# Antibody variants against an Acidobacteriota ClpS protein

The target is an adaptor protein ClpS core domain-containing protein from unclassified Acidobacteriota: MAGTTLDTDIDRSAKDDLSKLYHVIILNDDDHTFEYVIEMLQAIFGLPYATALAHTVEADSTGSSIVFTTTLKEAEHKRDQIHAYGPDWRLPHSRGSVAALVERAK

The starting antibody Fv, numbered sequentially along each chain: VH: EVQLVQSGAEVKKPGSSVKVSCKASGGSFRYDPNSWVRQAPGQGLEWMGVIVPLVDFTNYAQKFQGRVTITADESTSTAYMELSSLRSEDTAVYYCARRVYDPETGRNRIYWGQGTLVTVSS VL: NFMLTQPHSVSESPGKTVTISCTRSSGERIGYYVQWYQQRPGSAPTTVIYDASFRQSGVPDRFSGSIDSSSNSASLTISGLKTEDEADYYCQSKDKSTRIYVFGGGTKLTVL

Predicted structure:
């Protein structure tokens, strides 16, 4: 009764998450410029400029924006990348990254 | 290079409505916040509300909630502000303003219309 | 709602430096979302500073903006004053939770 092999566990975890999608959501704040958010979205998600700008405008106007939708594991990885992007050097009061959430898509 | 041209001055009676237009040239209209600001004679600037066409977002100052409606027509790049139930205190110059992000420089520019005088008198 | 408090008027001689303050009332801390507008008599406003410290294109570099977190305020500084700088100056910020924008009461700058 040896434990499940690493390959088997990985396969089951990936398959369990593939049919369910999760949103990566950025939250607006006063600590980051448009240039920072656009640059960050392009760097982390490879988004076209117009798409990154649209998300930046949406977050600024409405308070948040869904910037990516994917599997749970990838969504959490992307959230962690956002949180690791650091403060906006253009703003001396910026203390850290844009806040991001992962939320189940319906 | 972006211009905002507003509709002409209006004289209105109390209890009526006014609709001011603001036509934008240049830029990507749907991405830009379009704000409305008024200034009564001898007074400061007063923010009324904003529209962001891209996301169908509007927000209004509480003072104007229920009386103001801000709309946009992307096909003509024109924003509108309608103020209803006019009173003499609504006599003011009404400005539109548009915030544009310039991708070439990474900078923003905030453009102002020339203003529209609305006079409310009995 | 919050308020942005500006001095009613300031004056200074040509060639000197003036600073106009914009203090946010209690509540949320003032962030980087602060604009400064100039309005000459009989004219529409024009934009001087956006997002606390960025000059709009075409504005002379003698205009600068800053934030002082300890006093919960923003400042517009004009060095090398010229008579053409005589105008009304307004700050603007937003309320983070309601997403409503607020103007300061305005400051009349007189250049003697």
């Amino acid at each position: 009764m040896a434990g499940t092999t690493l390959d088997t566990d990985i396969d089951r975890s990936a398959k369990d998450d593939l049919s369910k999608l999760y949103h990566v959501i950025i939250l607006n704040d006063d600590d980051h410029t448009f240039e920072y958010v656009i640059e960050m979205l392009q760097a982390i998600f490879g988004l076209p400029y117009a798409t990154a700008l649209a998300h930046t405008v949406e977050a600024d106007s409405t308070g948040s924006s869904i910037v990516f939708t994917t599997t749970l594991k990838e969504a959490e990885h992307k959230r962690d990348q956002i949180h690791a992007y650091g403060p906006d050097w253009r703003l001396p009061h910026s203390r850290g990254s844009v806040a991001a959430l992962v939320e189940r898509a319906k | 290079e972006v211009q905002l041209v507003q509709s002409g001055a209006e004289v209105k009676k109390p209890g009526s409505s006014v609709k001011v237009s603001c036509k934008a040239s240049g830029g990507s209209f749907r991405y830009d916040p379009n704000s409305w600001v008024r200034q009564a004679p001898g007074q400061g600037l007063e923010w009324m509300g904003v529209i962001v066409p891209l996301v169908d977002f509007t927000n209004y100052a509480q003072k104007f909630q229920g009386r103001v409606t801000i709309t946009a027509d992307e096909s003509t790049s024109t924003a509108y502000m309608e103020l209803s139930s006019l009173r003499s205190e609504d006599t003011a110059v009404y400005y539109c303003a548009r915030r544009v992000y310039d991708p070439e420089t990474g900078r923003n520019r905030i453009y102002w219309g020339q203003g529209t005088l609305v006079t409310v008198s009995s | 709602n919050f308020m942005l408090t500006q001095p009613h008027s300031v004056s200074e001689s040509p060639g000197k430096t003036v600073t106009i303050s914009c203090t946010r009332s209690s509540g949320e801390r003032i962030g980087y979302y602060v604009q400064w507008y100039q309005q000459r008599p009989g004219s529409a406003p024009t934009t001087v500073i956006y997002d606390a410290s960025f000059r709009q294109s075409g504005v002379p570099d003698r205009f600068s903006g800053s934030i002082d977190s300890s006093s919960n305020s923003a400042s517009l500084t004009i060095s090398g004053l010229k008579t053409e700088d005589e105008a009304d100056y307004y700050c603007q910020s937003k309320d983070k939770s309601t997403r409503i924008y607020v103007f300061g009461g305005g400051t009349k700058l007189t250049v003697l």

Nothing here is measured; structures and outcomes alike are computed predictions.

## VL loops at target D30 and S61

The first variant is VL Y32N/R99Q. VL Y32 lies against target D30, D31 and H93, with a backbone-to-backbone hydrogen bond to D30. VL R99 bonds to the backbone of target D60 and S61 and rests on S61 and T62. Against the starting design, the pair is predicted to be better, and it becomes the reference, the design later edits build on.

VL N32 bonds more extensively to target D30 and touches L91, while VL Q99 keeps only S61. VL R29 gains a salt bridge to target D31, and VL I67 reaches H93. These additions may explain the gain, but neither edit can take sole credit.

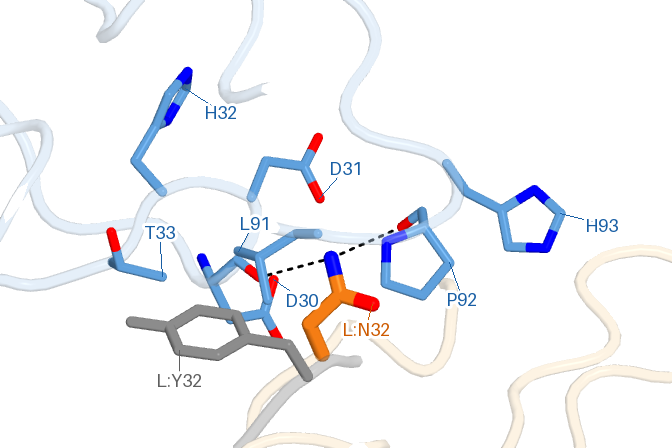
VL Y32N, with the old side chain gray, the new one orange, and target residues including D30, D31, L91 and H93 blue. Throughout, dashed lines are the polar contacts of just the one model drawn; a bond that most other predictions lack is treated as absent in the text.

Next, VH L54V joins VL N32Y/K96R. VH L54 covers target A54 and V57, VL N32 holds D30 and L91, and VL K96 forms a salt bridge with D30. With these edits in place, the binder is predicted to far outperform the reference, and all three are carried forward alongside VL Q99.

VH V54 only grazes target A54, VL Y32 returns to D30 and H93, and VL R96 keeps the bridge. The VL Y33 backbone gains a bond to D30, though VL R29 loses its bridge. Arginine's broad charged group may suit D30 better than lysine does, but the edits are not separated.

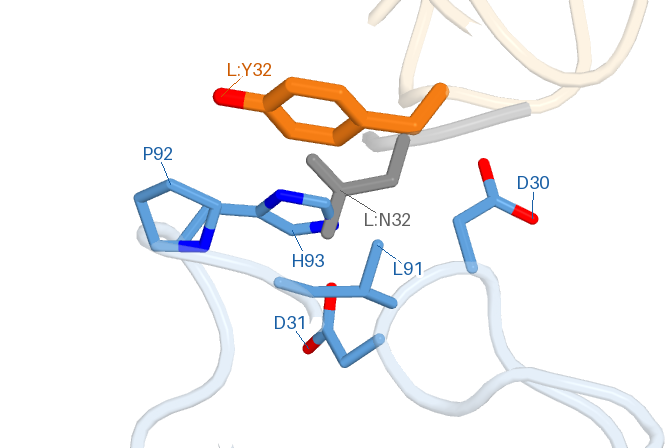
VL N32Y beside target D30, D31, L91 and H93.

VH G106K with VL Y32Q changes a glycine that skims target E35 and the tyrosine lying on D30 and H93. This variant loses much of its predicted affinity. VH K106 makes a salt bridge with E35 and VL Q32 bonds to H93, but the backbone bonds from VL 32 and 33 to D30 disappear. Those may be worth more than the new polar contacts.

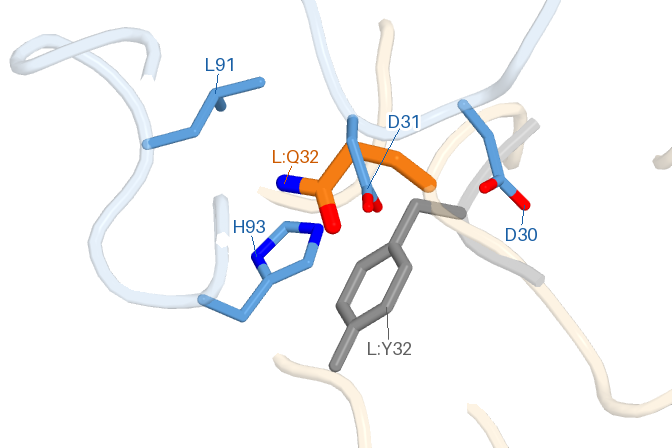
VL Y32Q among target D30, D31, L91 and H93.

## The target helix from Y49 to T62 and the acidic loop

VH V52L/V55D comes with VL K94Y. VH V52 brushes target V57 and S61, VH V55 leans on E58, and VL K94 holds D60 by a salt bridge and a bond to its backbone. The prediction is far worse than for the reference, with no reliable placement of the binder. Losing the bridge and putting an acid beside E58 are both plausible causes.

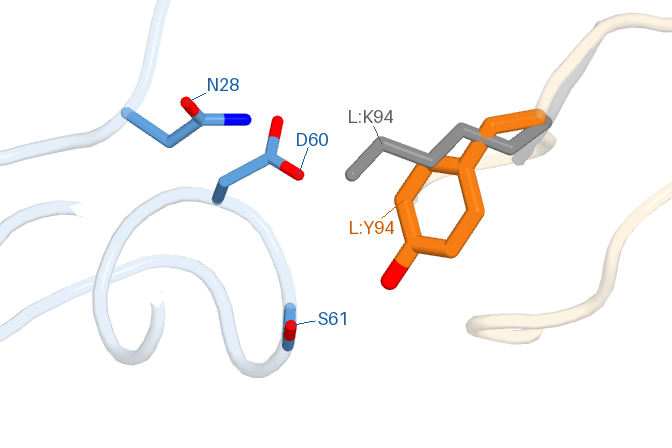
VL K94Y, laid onto the reference pose near target N28, D60 and S61.

VH Y31N alone replaces a ring resting on target L53 and A54. With asparagine there, the modelled binder falls far short of the reference, and its position becomes uncertain. This nonpolar patch of helix probably needs more cover than a small amide offers.

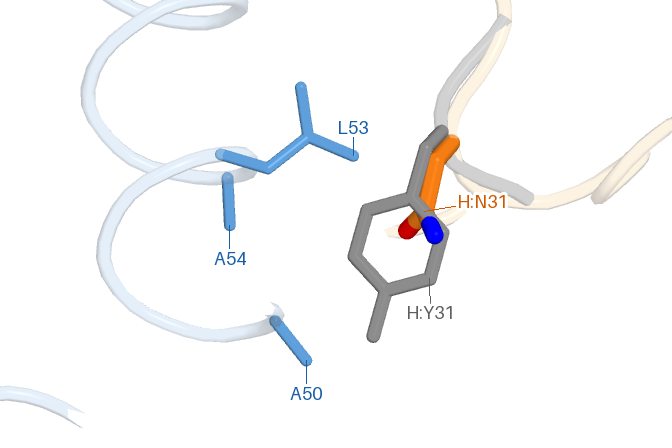
VH Y31N, overlaid on the reference pose at target A50, L53 and A54.

VL Y32D changes only the tyrosine against target D30 and H93. The variant suffers a large loss of predicted affinity. VL D32 still touches both residues and bonds to H93, but it sits close to the like charge of target D31, and the backbone bonds from VL 32 and 33 to D30 are gone. Repulsion from this acidic loop is the likely cause.

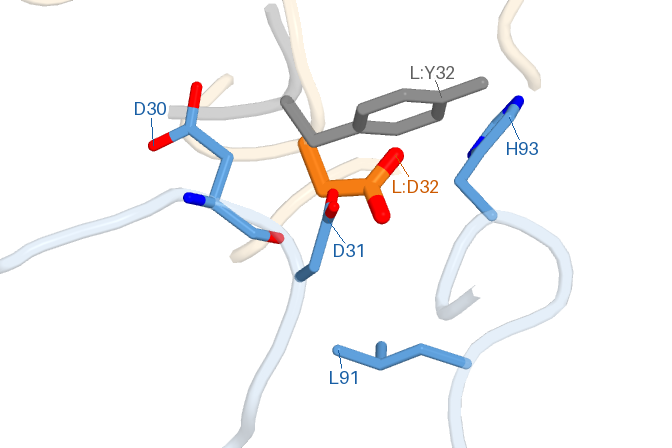
VL Y32D next to target D30, D31 and H93.

VL Q99G removes the side chain lying across target S61 and T62. Compared with the reference, it is computed to be far worse, and no dependable complex emerges. Glycine presumably gives up that contact and may also loosen the loop carrying VL K94 and R96.

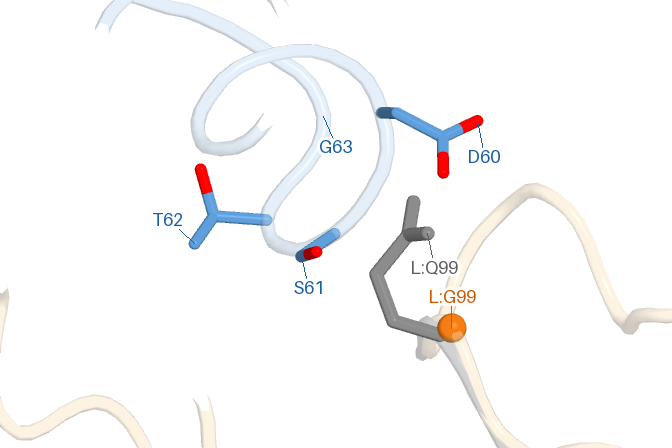
VL Q99G, placed on the reference pose by target D60, S61, T62 and G63.

VH Y31W/V55D with VL R96S alters the ring on target L53 and A54, the valine on E58 and the bridge to D30. So edited, the binder is predicted to underperform the reference badly, with no trustworthy pose to inspect. Both charge changes look unsuited to an acidic surface, so tryptophan itself cannot be judged.

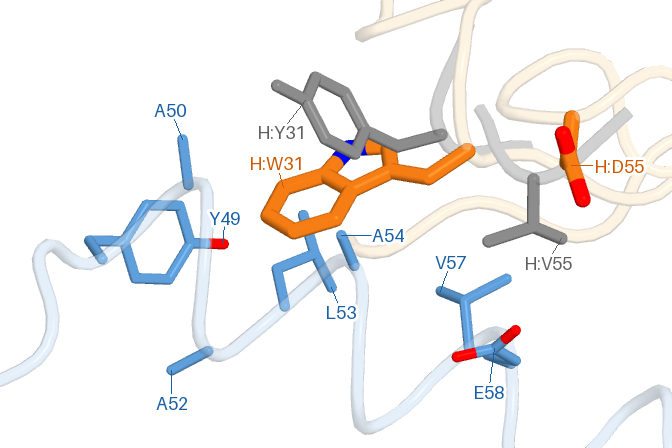
VH Y31W/V55D, superimposed on the reference pose along target L53, A54, V57 and E58.

VL R96E reverses the charge of the residue paired with target D30. Predicted affinity drops steeply, and the binding mode is left unresolved. This single edit supports a role for charge: glutamate would face target D29 and D30, probably turning attraction into repulsion.

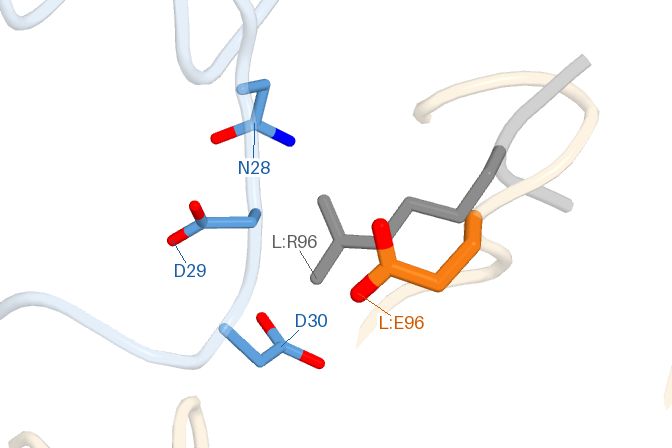
VL R96E with target N28, D29 and D30.

## Around target F34, Y49 and V57

VH V52N/P103Y is combined with VL F54I. VH V52 lightly contacts target V57 and S61, VH P103 sits against Y49, and VL F54 meets L91. Set against the reference, the prediction is far worse and gives no clear docking arrangement. Losing proline's rigidity or the phenylalanine ring could matter, but the cause cannot be assigned.

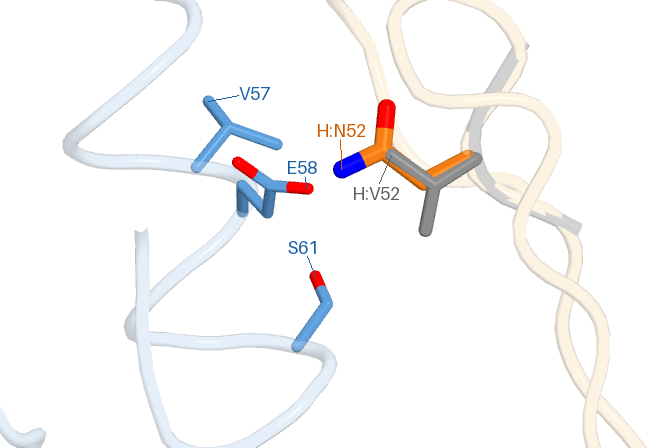
VH V52N, laid over the reference pose near target V57, E58 and S61.

VH P33S/N108W changes two marginal contacts, the proline's with target V57 and S61 and the asparagine's with F34. With both in place, the binder is expected to underperform the reference. VH W108 settles against F34 and VH V54 reaches V57, while VH S33 has no lasting partner. The added contacts do not explain the decline; perhaps the proline helps shape its loop.

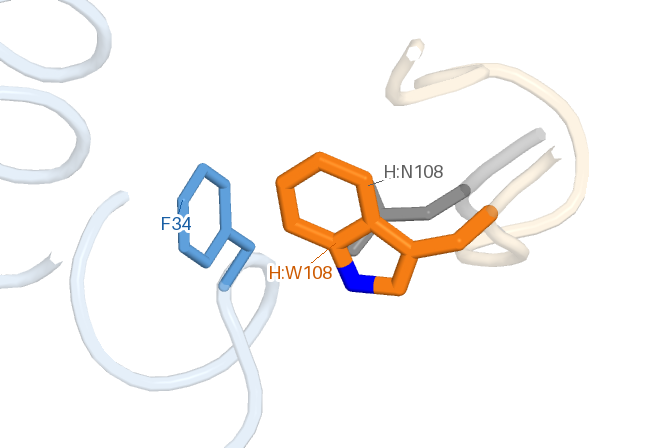
VH N108W beside target F34.

## Target E58, D60 and the D30 loop

VH V55R with VL K94Y replaces the valine on target E58 and the lysine holding D60. The variant loses heavily in predicted affinity and cannot be placed with confidence. Arginine might in principle pair with E58, but both variants carrying VL K94Y fare alike despite opposite charges at VH 55. That points to the D60 bridge without isolating it.

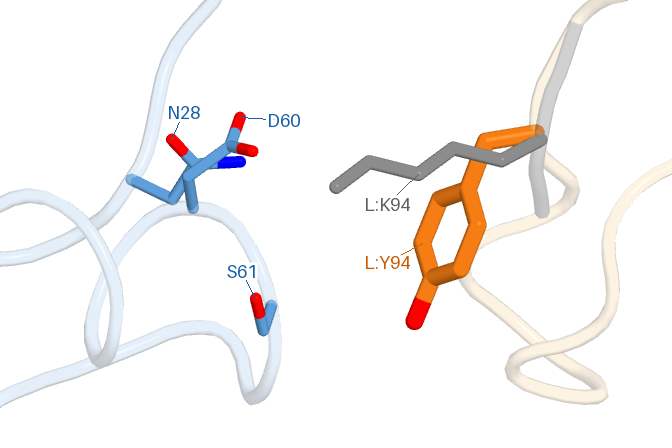
VL K94Y, set onto the reference pose beside target N28, D60 and S61.

VH V52T accompanies VL R96S/T98R. VH V52 skims target V57 and S61, VL R96 bridges to D30, and VL T98 has no consistent contact. Relative to the reference, the computed result is far worse. VH T52 bonds to S61, VL S96 bonds to D30, and VL R98 finds no steady partner, while VL Y33 loses its backbone bond to D30. A nearby positive charge seems a poor substitute for a direct salt bridge.

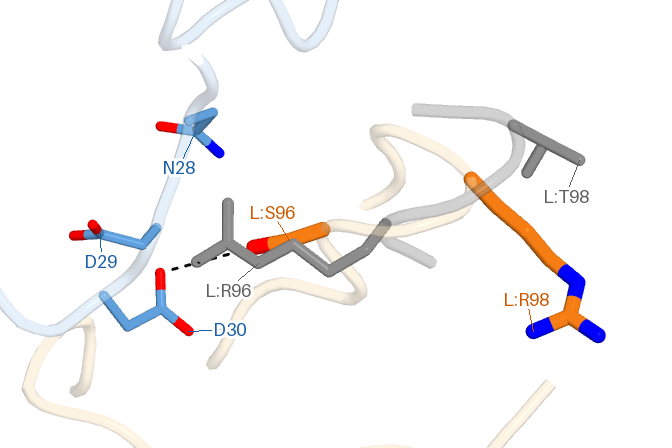
VL R96S/T98R near target N28, D29 and D30.

VH Y31V/V55Q changes the ring on target L53 and A54 and the valine on E58. With this pair, the modelled binder trails far behind the reference. VH Q55 keeps E58 and bonds to the backbone of A54, but VH V31 reaches only L53. As with VH Y31N, reduced cover of the helix may be responsible, though the glutamine could contribute.

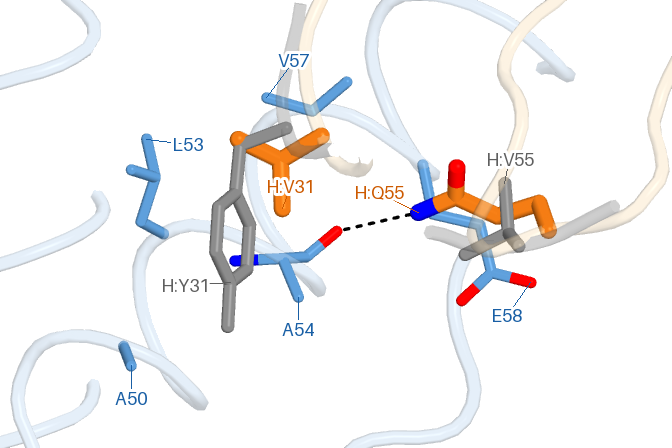
VH Y31V/V55Q along target A50, L53, A54, V57 and E58.

VL Y33S changes a residue that bonds to target D30 through its backbone. The variant gains predicted affinity and becomes the reference. VL S33 makes the same bond, so the contacts do not account for the gain. Possibly the smaller side chain fits more easily near target D30 and D60.

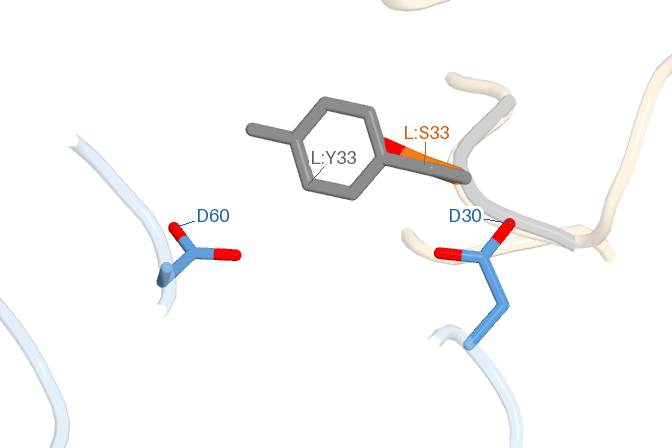
VL Y33S with target D30 and D60.

VL Y32K/R96H/Q99H replaces the ring on target D30 and H93, the arginine bridging to D30, and the glutamine on S61 and T62. Against the new reference, it is predicted to be far worse. VL K32 trades target H93 for target H32, VL H96 offers D30 only a hydrogen bond, and VL H99 adds a bond to the T62 backbone. The lost bridge and ring contact probably outweigh the additions, histidine being mostly uncharged at neutral pH.

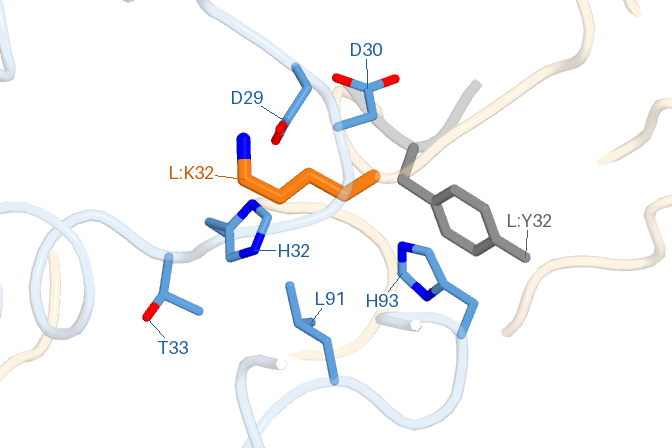
VL Y32K among target D29, D30, H32 and H93.

VH Y101F is paired with VL Q99R. VH Y101 nestles among target F34, E35, I38, Y49 and L53, and VL Q99 rests on S61 and T62. Carrying both edits, the binder is predicted to fall far below the reference.

VH F101 keeps the same neighbours. VL R99 bonds to the target D60 backbone but leaves S61 and T62, and VH P33, VH V54 and VL Y32 each lose some contact. Arginine may shift the fit, consistent with the earlier gain when it was replaced, but the missing tyrosine hydroxyl could also matter.

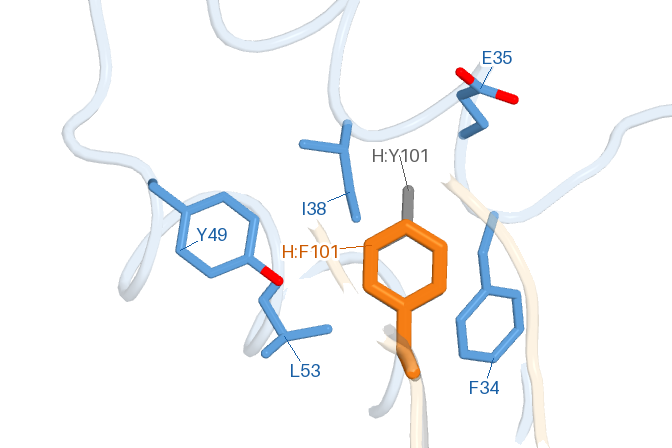
VH Y101F surrounded by target F34, E35, I38, Y49 and L53.

VL S33R/K94S changes the serine whose backbone bonds to target D30 and the lysine holding D60. This variant gives up much of its predicted affinity. VL R33 takes over the D60 bridge and bonds to the backbone of target D29 and H32, but its own backbone bond to D30 is gone. VL S94 makes no stable contact, and VL Q99 loses S61. Which position supplies the bridge appears to matter.

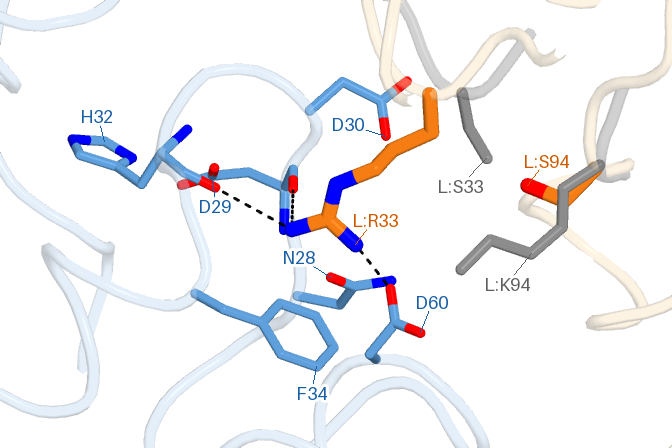
VL S33R/K94S near target D29, D30, H32 and D60.

## The interface as a whole

The best design carries VH L54V and VL Y33S/K96R/R99Q and is predicted to be far better than the start: VH: EVQLVQSGAEVKKPGSSVKVSCKASGGSFRYDPNSWVRQAPGQGLEWMGVIVPVVDFTNYAQKFQGRVTITADESTSTAYMELSSLRSEDTAVYYCARRVYDPETGRNRIYWGQGTLVTVSS VL: NFMLTQPHSVSESPGKTVTISCTRSSGERIGYSVQWYQQRPGSAPTTVIYDASFRQSGVPDRFSGSIDSSSNSASLTISGLKTEDEADYYCQSKDRSTQIYVFGGGTKLTVL

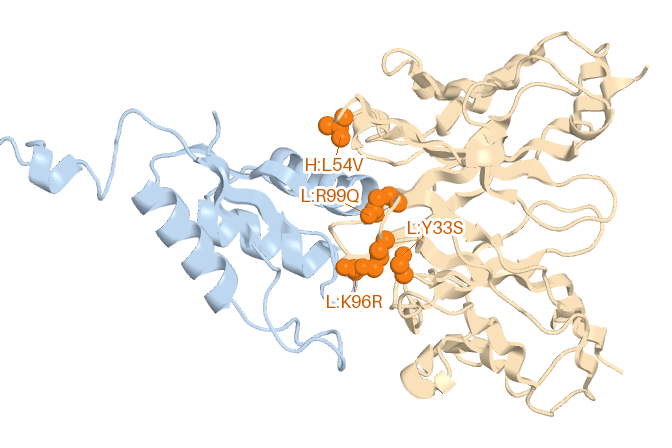
The final complex, with the target pale blue, the binder pale orange, and side chains that differ from the start as orange spheres.

The predictions favor positive charges placed directly on two target acids: arginine at VL 96 for D30 and lysine at VL 94 for D60. They also favor backbone bonds from VL 32 and 33 to D30, with tyrosine at VL 32 against target H93 and a small serine at VL 33. Glutamine at VL 99 suits target S61 and T62.

On the target's helices, the favored design sets aromatic rings against largely nonpolar surface: VH Y31 on A50, L53 and A54, and VH Y101 among F34, I38, Y49 and L53. Nonpolar VH P33, V54, V55, F57 and P103 and VL F54 complete the interface, though none is tested alone.

The predictions argue against acidic side chains facing target D29 to D31, small residues at VH 31 and glycine at VL 99. In these variants, new hydrogen bonds or salt bridges elsewhere do not make up for disturbing the contacts at target D30 and D60.